# Designing a minibinder against a PARP catalytic domain

The target is a PARP catalytic domain-containing protein from the Agaricomycetes, a class of fungi.

Target sequence: MRPDTLHTARNLSAGNENRRWHGTLRACNIGDNGQTQLCGSKGCPLCAIIKTSFDMSFYSTQTGKGRFGRGHYTSSTSSKSNDYSRNGASSTFKALLLNKVVVGRGIQMEHDDTSLTAPPAGYDSVLGEVGKRLNYDELIVYKDEAILPSYLVIYDSP

Starting binder, 66 residues: MIEEIKKEVKEILKRMKDIKGIPLEVIIRIAKNNIIKIYIKDKNGERYFLYSKDGELIEEKFEKLQ

The site centers on the target strand running from S150 to D156. Around it lie W21, L98, the S76–S79 stretch, I50, F93 and a loop spanning I30 to L38. The binder's strand 1 pairs with the central strand through backbone hydrogen bonds, and its helix 1 lies alongside. All structures and binding outcomes here are computed, not measured.

Each round makes substitutions in the working design, the best binder so far, and is compared with it.

## Helix 1 and the binder's sheet

Round 1. What happens with R15E in helix 1, G21N in a loop and E25K in strand 1?

Result: predicted affinity is about the same, and the working design stays. The binder shifts: K25 leaves target L38 for F93 and pairs with the I154 backbone, E15 reaches target W21, and binder D18 hydrogen-bonds to S78 and S79. N21, like the glycine, finds no lasting partner. Different contacts need not be better ones.

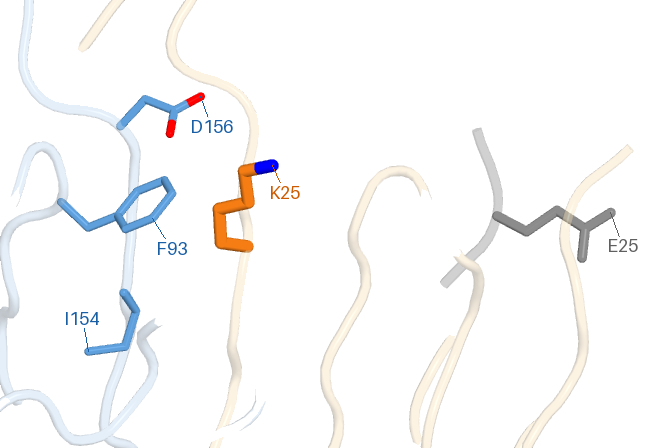
An overlay shows E25K near target F93, I154 and D156, with the old side chain gray, the new one orange and target residues blue. Here and below, any dashes link polar atoms that lie close in one sampled model; the discussion ignores those that don't recur across predictions.

Round 2. What does L13I do in helix 1?

Result: predicted affinity decreases. L13 rests against target Y151, whereas the variant cannot be placed reliably. Isoleucine branches close to the backbone, which may suit both the helix and this contact less well. Leucine stays.

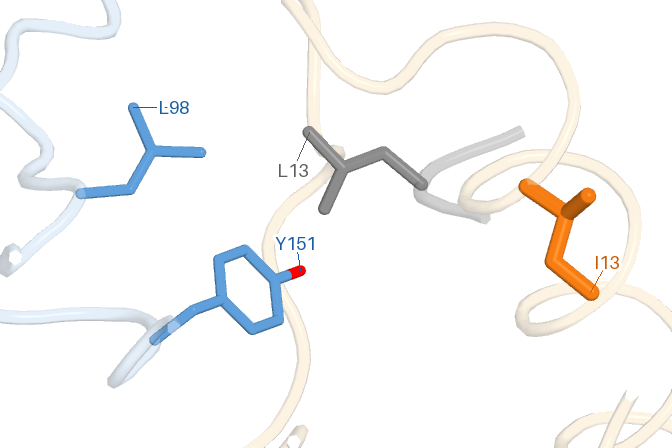
L13I is overlaid beside target L98 and Y151.

Round 3. How does the binder fare with V26I and R29A in strand 1, plus Y48P in strand 3?

Result: a decrease in predicted affinity, with no dependable binding pose. Alanine cannot reproduce R29's hydrogen bond to target N33 or its packing on F93 and I154. V26 lies against Y151, and although Y48 has no steady part in the interface, proline could disrupt its strand. Any of the three may be responsible, and none is kept.

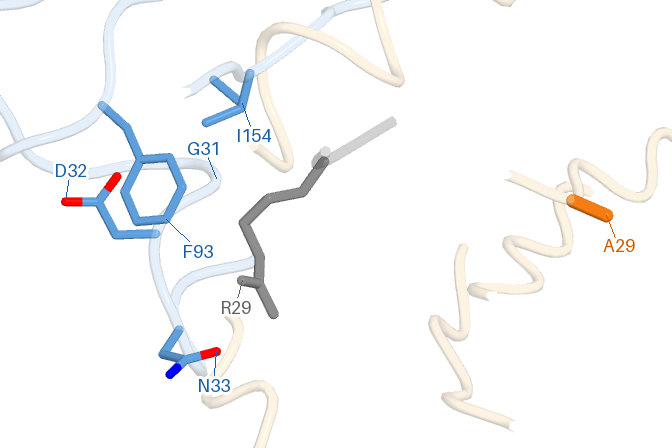
R29A is overlaid near target N33, F93 and I154.

Round 4. What follows from Y39N in strand 2?

Result: predicted affinity decreases, so tyrosine stays. Its ring lies against target T36, and with the smaller, polar asparagine the binder's placement becomes uncertain. The ring may support the contact, the binder's own fold, or both.

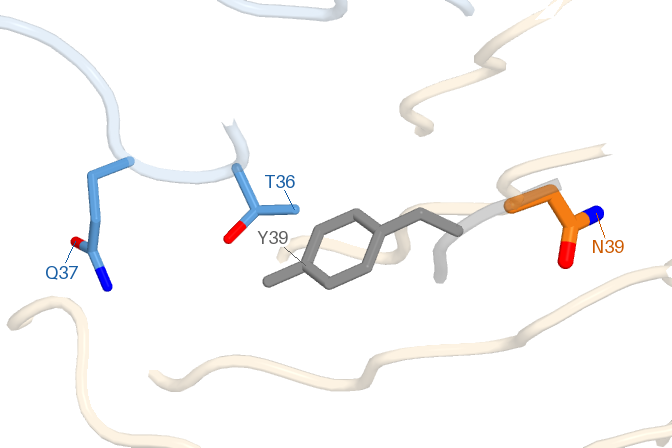
Y39N is shown with target T36 and Q37.

Round 5. Back in helix 1, what about L13M?

Result: predicted affinity holds steady, and the working design is unchanged. Methionine meets target Y151 just as leucine does. Both lack isoleucine's early branch, suggesting that shape matters here as well as hydrophobicity.

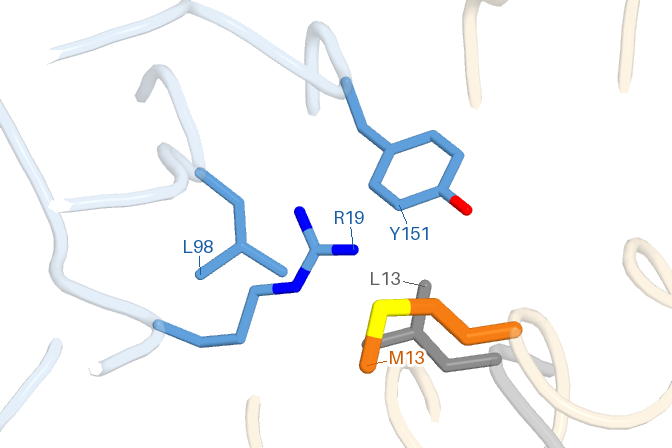
L13M is shown with target R19, L98 and Y151.

## The ends of strand 1 and the binder's N-terminal region

Round 6. What do E25L and A31M do at opposite ends of strand 1?

Result: predicted affinity increases greatly, and this becomes the working design. The pose shifts, with position 25 trading target L38 for I50 and binder I27 gaining contact with target G31. A31 only grazes D156, and M31 has no consistent partner. Removing a charge from hydrophobic surroundings at position 25 is a plausible explanation, but neither substitution is tested alone.

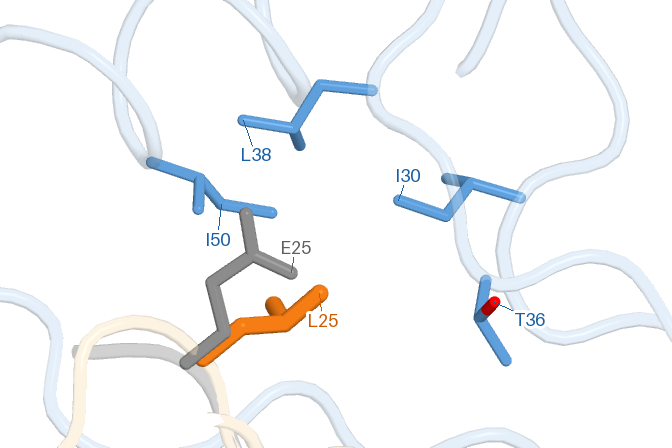
E25L is shown among target I30, T36, L38 and I50.

Round 7. What comes of reversing a charge in helix 1 with K6E?

Result: predicted affinity increases, and E6 joins the working design. Lysine only brushes target S76–S78. Glutamate settles against W21, T77 and S78 and hydrogen-bonds to the S78 backbone, probably because a carboxylate can accept a bond that lysine cannot. Farther away, binder R29 gains a hydrogen bond to target G31, and binder I30 one to D156.

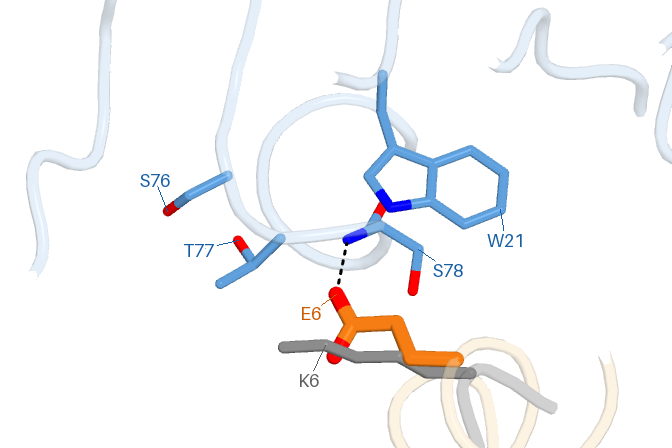
K6E is shown with target W21, S76, T77 and S78.

Round 8. How do I2Q and E3R fare in the N-terminal loop?

Result: no appreciable change in predicted affinity, so neither is kept. I2 packs against target S78, S79, N82 and Y155, while Q2 merely skims S79. R3 makes only glancing contacts. Binder I5 takes over the backbone hydrogen bond to S78, which may offset the loss.

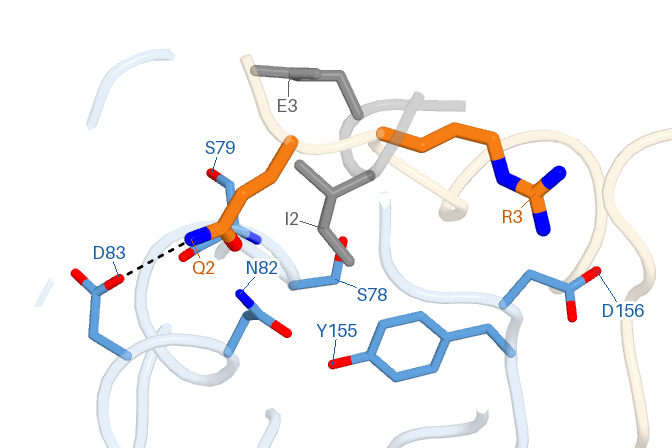
I2Q and E3R are shown near target S78, S79, N82 and Y155.

Round 9. What happens when E6I in the helix accompanies V26L in the strand?

Result: predicted affinity decreases sharply, and both are dropped. L26 retains valine's contacts with target Y151 and L152. I6 packs against W21, L98 and V153 but loses the S78 hydrogen bond, and binder I2 also lets go of S78, S79 and N82. Losing this polar attachment would fit round 7, though the larger L26 may contribute.

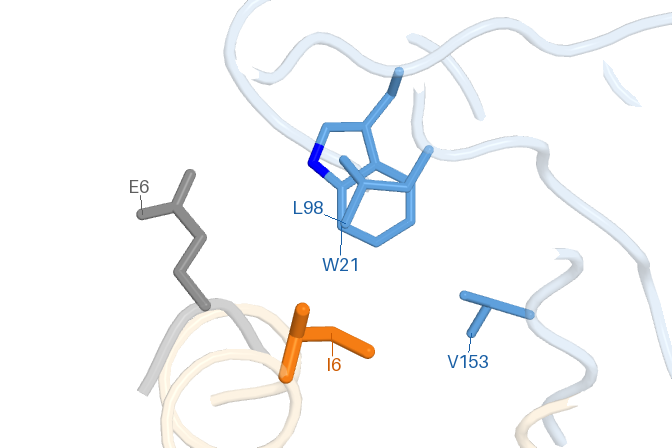
An overlay shows E6I with target W21, L98 and V153.

## Strand 1 and its surroundings

Round 10. What is the effect of I28V and M31L, both in strand 1?

Result: predicted affinity decreases, and the working design stands. V28 preserves the backbone pairing with target L152 and I154, but touches V153 instead of Y151. Binder V9 loses V153, and R29 loses F93. Position 31 has little contact either way, so the shorter side chain at 28 is the likelier, though unproven, cause.

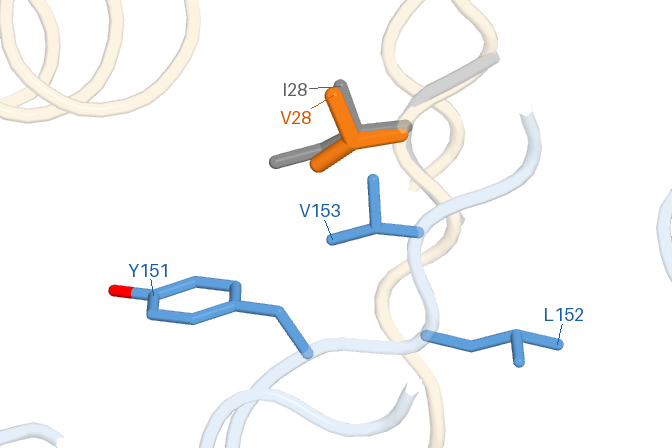
I28V is shown with target Y151, L152 and V153.

Round 11. What does R29H do in the same strand?

Result: predicted affinity is essentially unchanged, and arginine stays. Histidine gives up the hydrogen bonds to target G31, D32 and N33 but still packs against F93 and I154. That packing may matter more than the bonds, which are probably exposed to competing water.

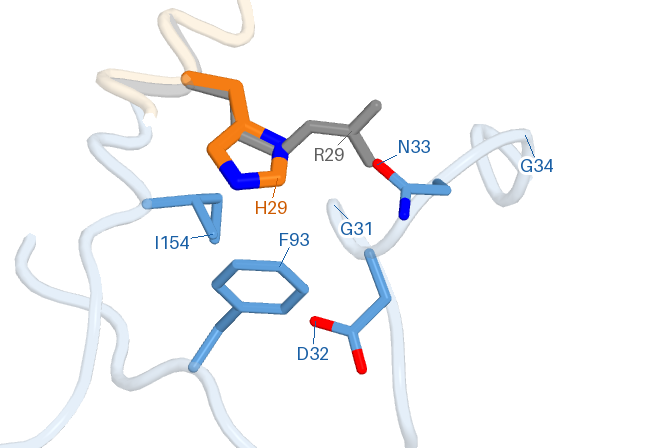
R29H is shown with target G31, D32, N33, F93 and I154.

Round 12. How about I5V in the helix together with I28E in the strand?

Result: a large decrease in predicted affinity, with no reliable pose, so both are discarded. I5 normally meets target Y155, and I28 meets Y151. Valine shortens one contact, while glutamate brings a charge into the other. Burying that charge is probably costly, but the two effects cannot be separated.

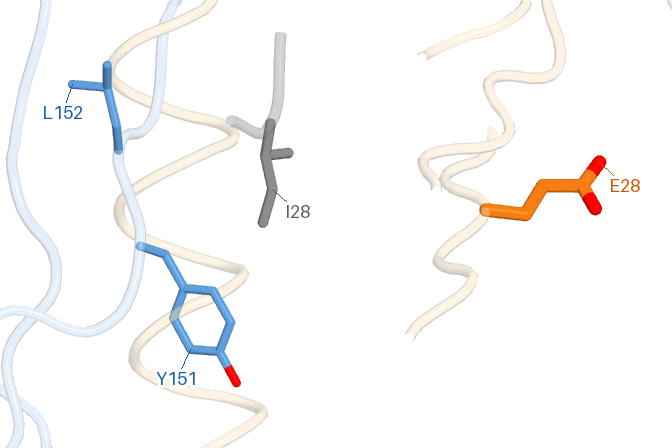
I28E is overlaid beside target Y151 and L152.

Round 13. Over in strand 3, what does E46D do?

Result: predicted affinity stays level, and glutamate is retained. E46 hardly reaches target T36, and the shorter aspartate makes no steady contact. There seems to be little to lose at this edge.

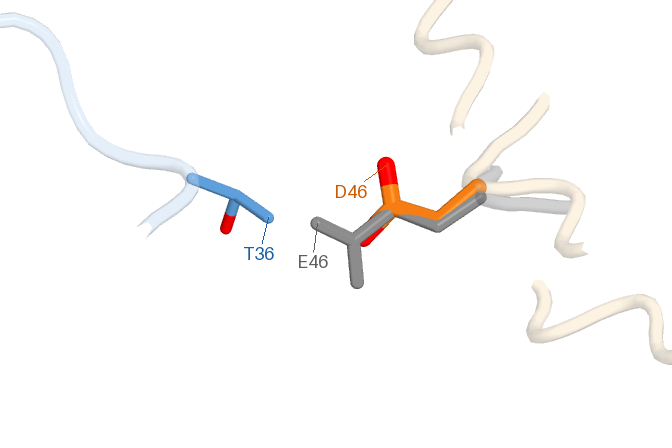
E46D is shown near target T36.

Round 14. What follows from I30M and K32P, where the binder's strand 1 runs into a loop?

Result: predicted affinity is much as before, and neither is adopted. M30 keeps the backbone bond to target I154 and adds packing on Y155, but loses the bond to D156. Proline, which has no backbone NH, also gives up K32's hold on D156. Those contacts appear dispensable, or else the new packing compensates.

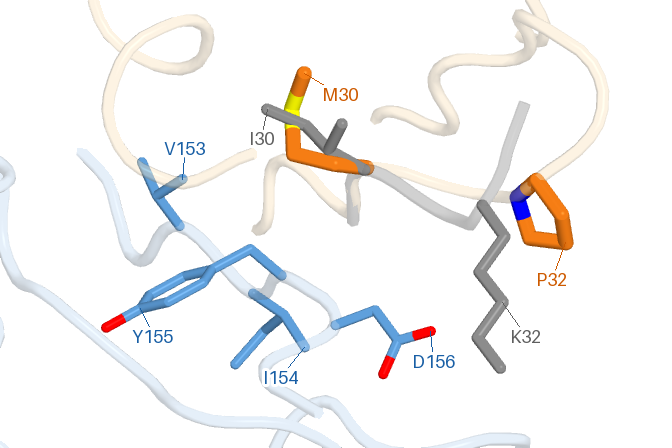
I30M and K32P are shown along target V153 to D156.

Round 15. What happens with M16A in helix 1, I30F in strand 1 and Y39V in strand 2?

Result: predicted affinity decreases, and all three are set aside. A16 loses methionine's contact with target Y151, V39 scarcely meets T36, and F30 gains V153 but loses the D156 bond. In the shifted pose, binder I2 leaves S78 and S79, while E6 forms a salt bridge with target R19. The new contacts apparently do not repay the losses, and no single substitution can be blamed.

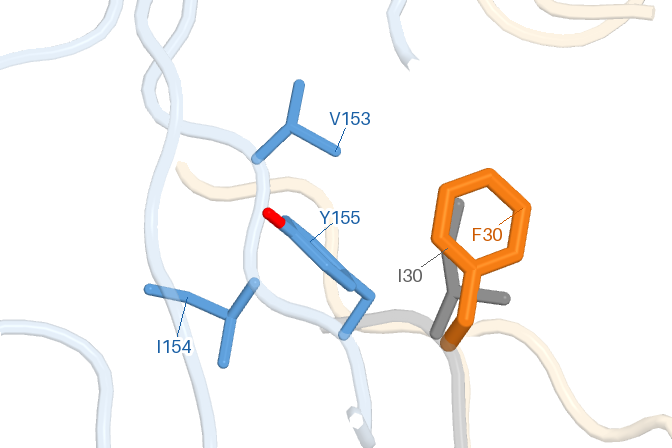
I30F is shown with target V153, I154 and Y155.

## The N-terminal loop and the paired strand

Round 16. What does I2L do in the N-terminal loop?

Result: predicted affinity shows no real change, so isoleucine stays. Leucine keeps the backbone bond to target S78 and the packing on S79, N82 and Y155, and also reaches P158. This loop seems to accommodate either shape.

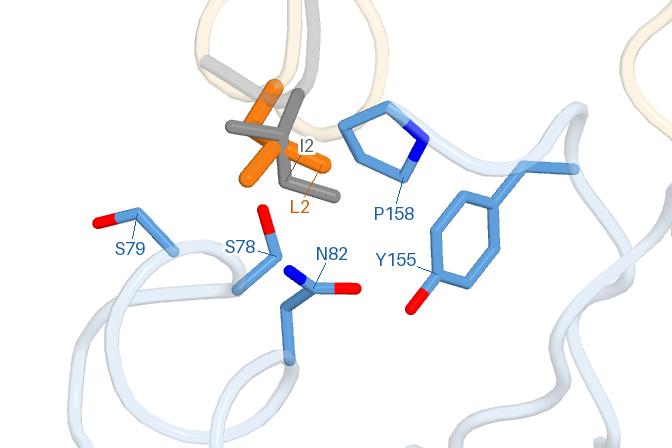
I2L is shown with target S78, S79, N82, Y155 and P158.

Round 17. In the middle of strand 1, what about I27H?

Result: predicted affinity decreases steeply, and isoleucine is retained. I27 fits among target G31, T36 and L152, whereas the histidine variant has no convincing pose. A flat, polar ring is probably a poor match for a space filled by a branched aliphatic side chain.

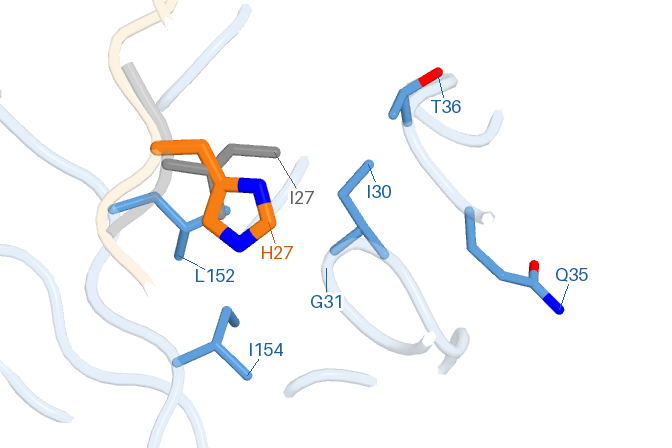
I27H is shown with target I30, G31, T36 and L152.

Round 18. How do the neighboring substitutions I28F and R29E fare?

Result: predicted affinity decreases greatly, and neither is kept. F28 maintains the strand pairing and target Y151 contact, and adds V153. E29 touches I154 and bonds to the N33 backbone, but loses G31, D32 and F93. Since histidine does without arginine's hydrogen bonds in round 11, likelier causes are the lost F93 packing, a negative charge near target D32, or crowding by F28.

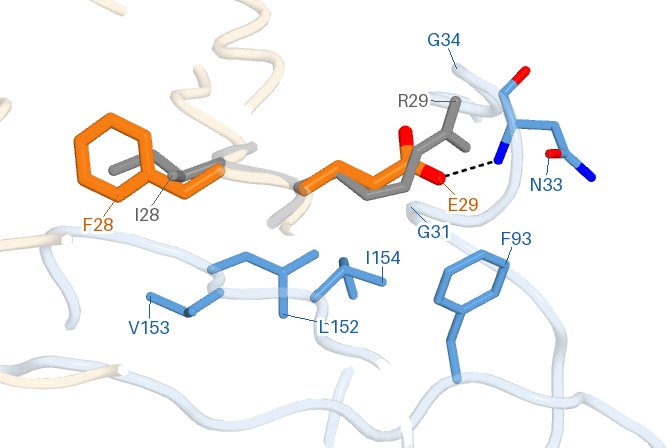
I28F and R29E are shown with target N33, F93, V153 and I154.

Round 19. What happens when I2L, L25F and R29H are combined?

Result: predicted affinity increases, and all three enter the working design. L25 by now only grazes target I30, T36 and I50, whereas F25 packs against I30, L38, I50 and L152. H29 retains F93, I154 and a bond to G31, while L2 makes only light contact with S78 and S79. Binder E6 adds a hydrogen bond to S78. Because I2L and R29H are each neutral alone, better filling by F25 is the likeliest explanation, although the substitutions may act together.

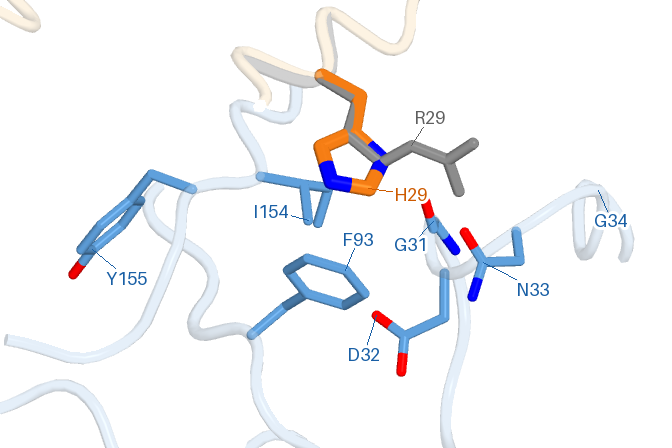
R29H is shown with target G31, D32, N33, F93 and I154.

## The whole interface

The round 19 design is the best overall. It differs from the start by I2L, K6E, E25F, R29H and A31M, and has a confidently modelled interface and far higher predicted affinity.

Final binder: MLEEIEKEVKEILKRMKDIKGIPLFVIIHIMKNNIIKIYIKDKNGERYFLYSKDGELIEEKFEKLQ

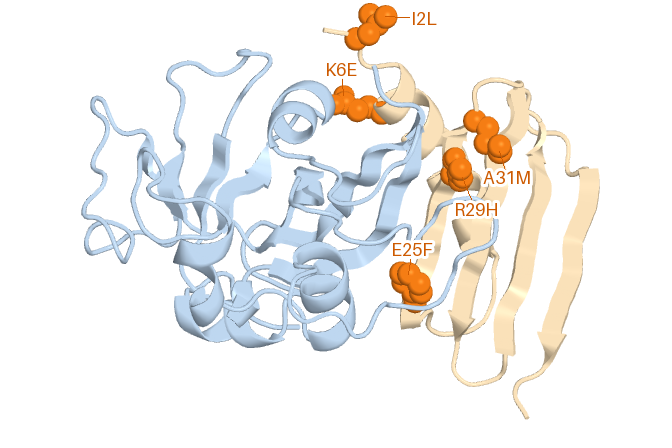
The final complex shows the target in pale blue, the binder in pale orange and the changed side chains as orange spheres.

## What the predictions favor

The predictions favor a binder strand whose positions 26, 28 and 30 pair with the backbone of target L152 and I154, supported by well-fitted side chains on both faces. On one face, position 25 does best with a large hydrophobic residue, here phenylalanine, among target I30, L38, I50 and L152. Position 27 favors isoleucine, and position 29 accepts arginine or histidine against F93 and I154. On the other face, V26 and I28 cover target Y151, joined by leucine or methionine at helix position 13.

Elsewhere in the helix, binder I5 and V9 meet target Y155 and V153, while position 6 favors glutamate that hydrogen-bonds to S78. Binder Y39 is worth keeping against target T36. Binder positions 2, 3, 32 and 46 appear more forgiving.

The substitutions to avoid are isoleucine at 13, histidine at 27 and asparagine at 39. On the weaker evidence of combined substitutions, the predictions also disfavor isoleucine at 6, a smaller, bulkier or charged residue at 28, and alanine or glutamate at 29.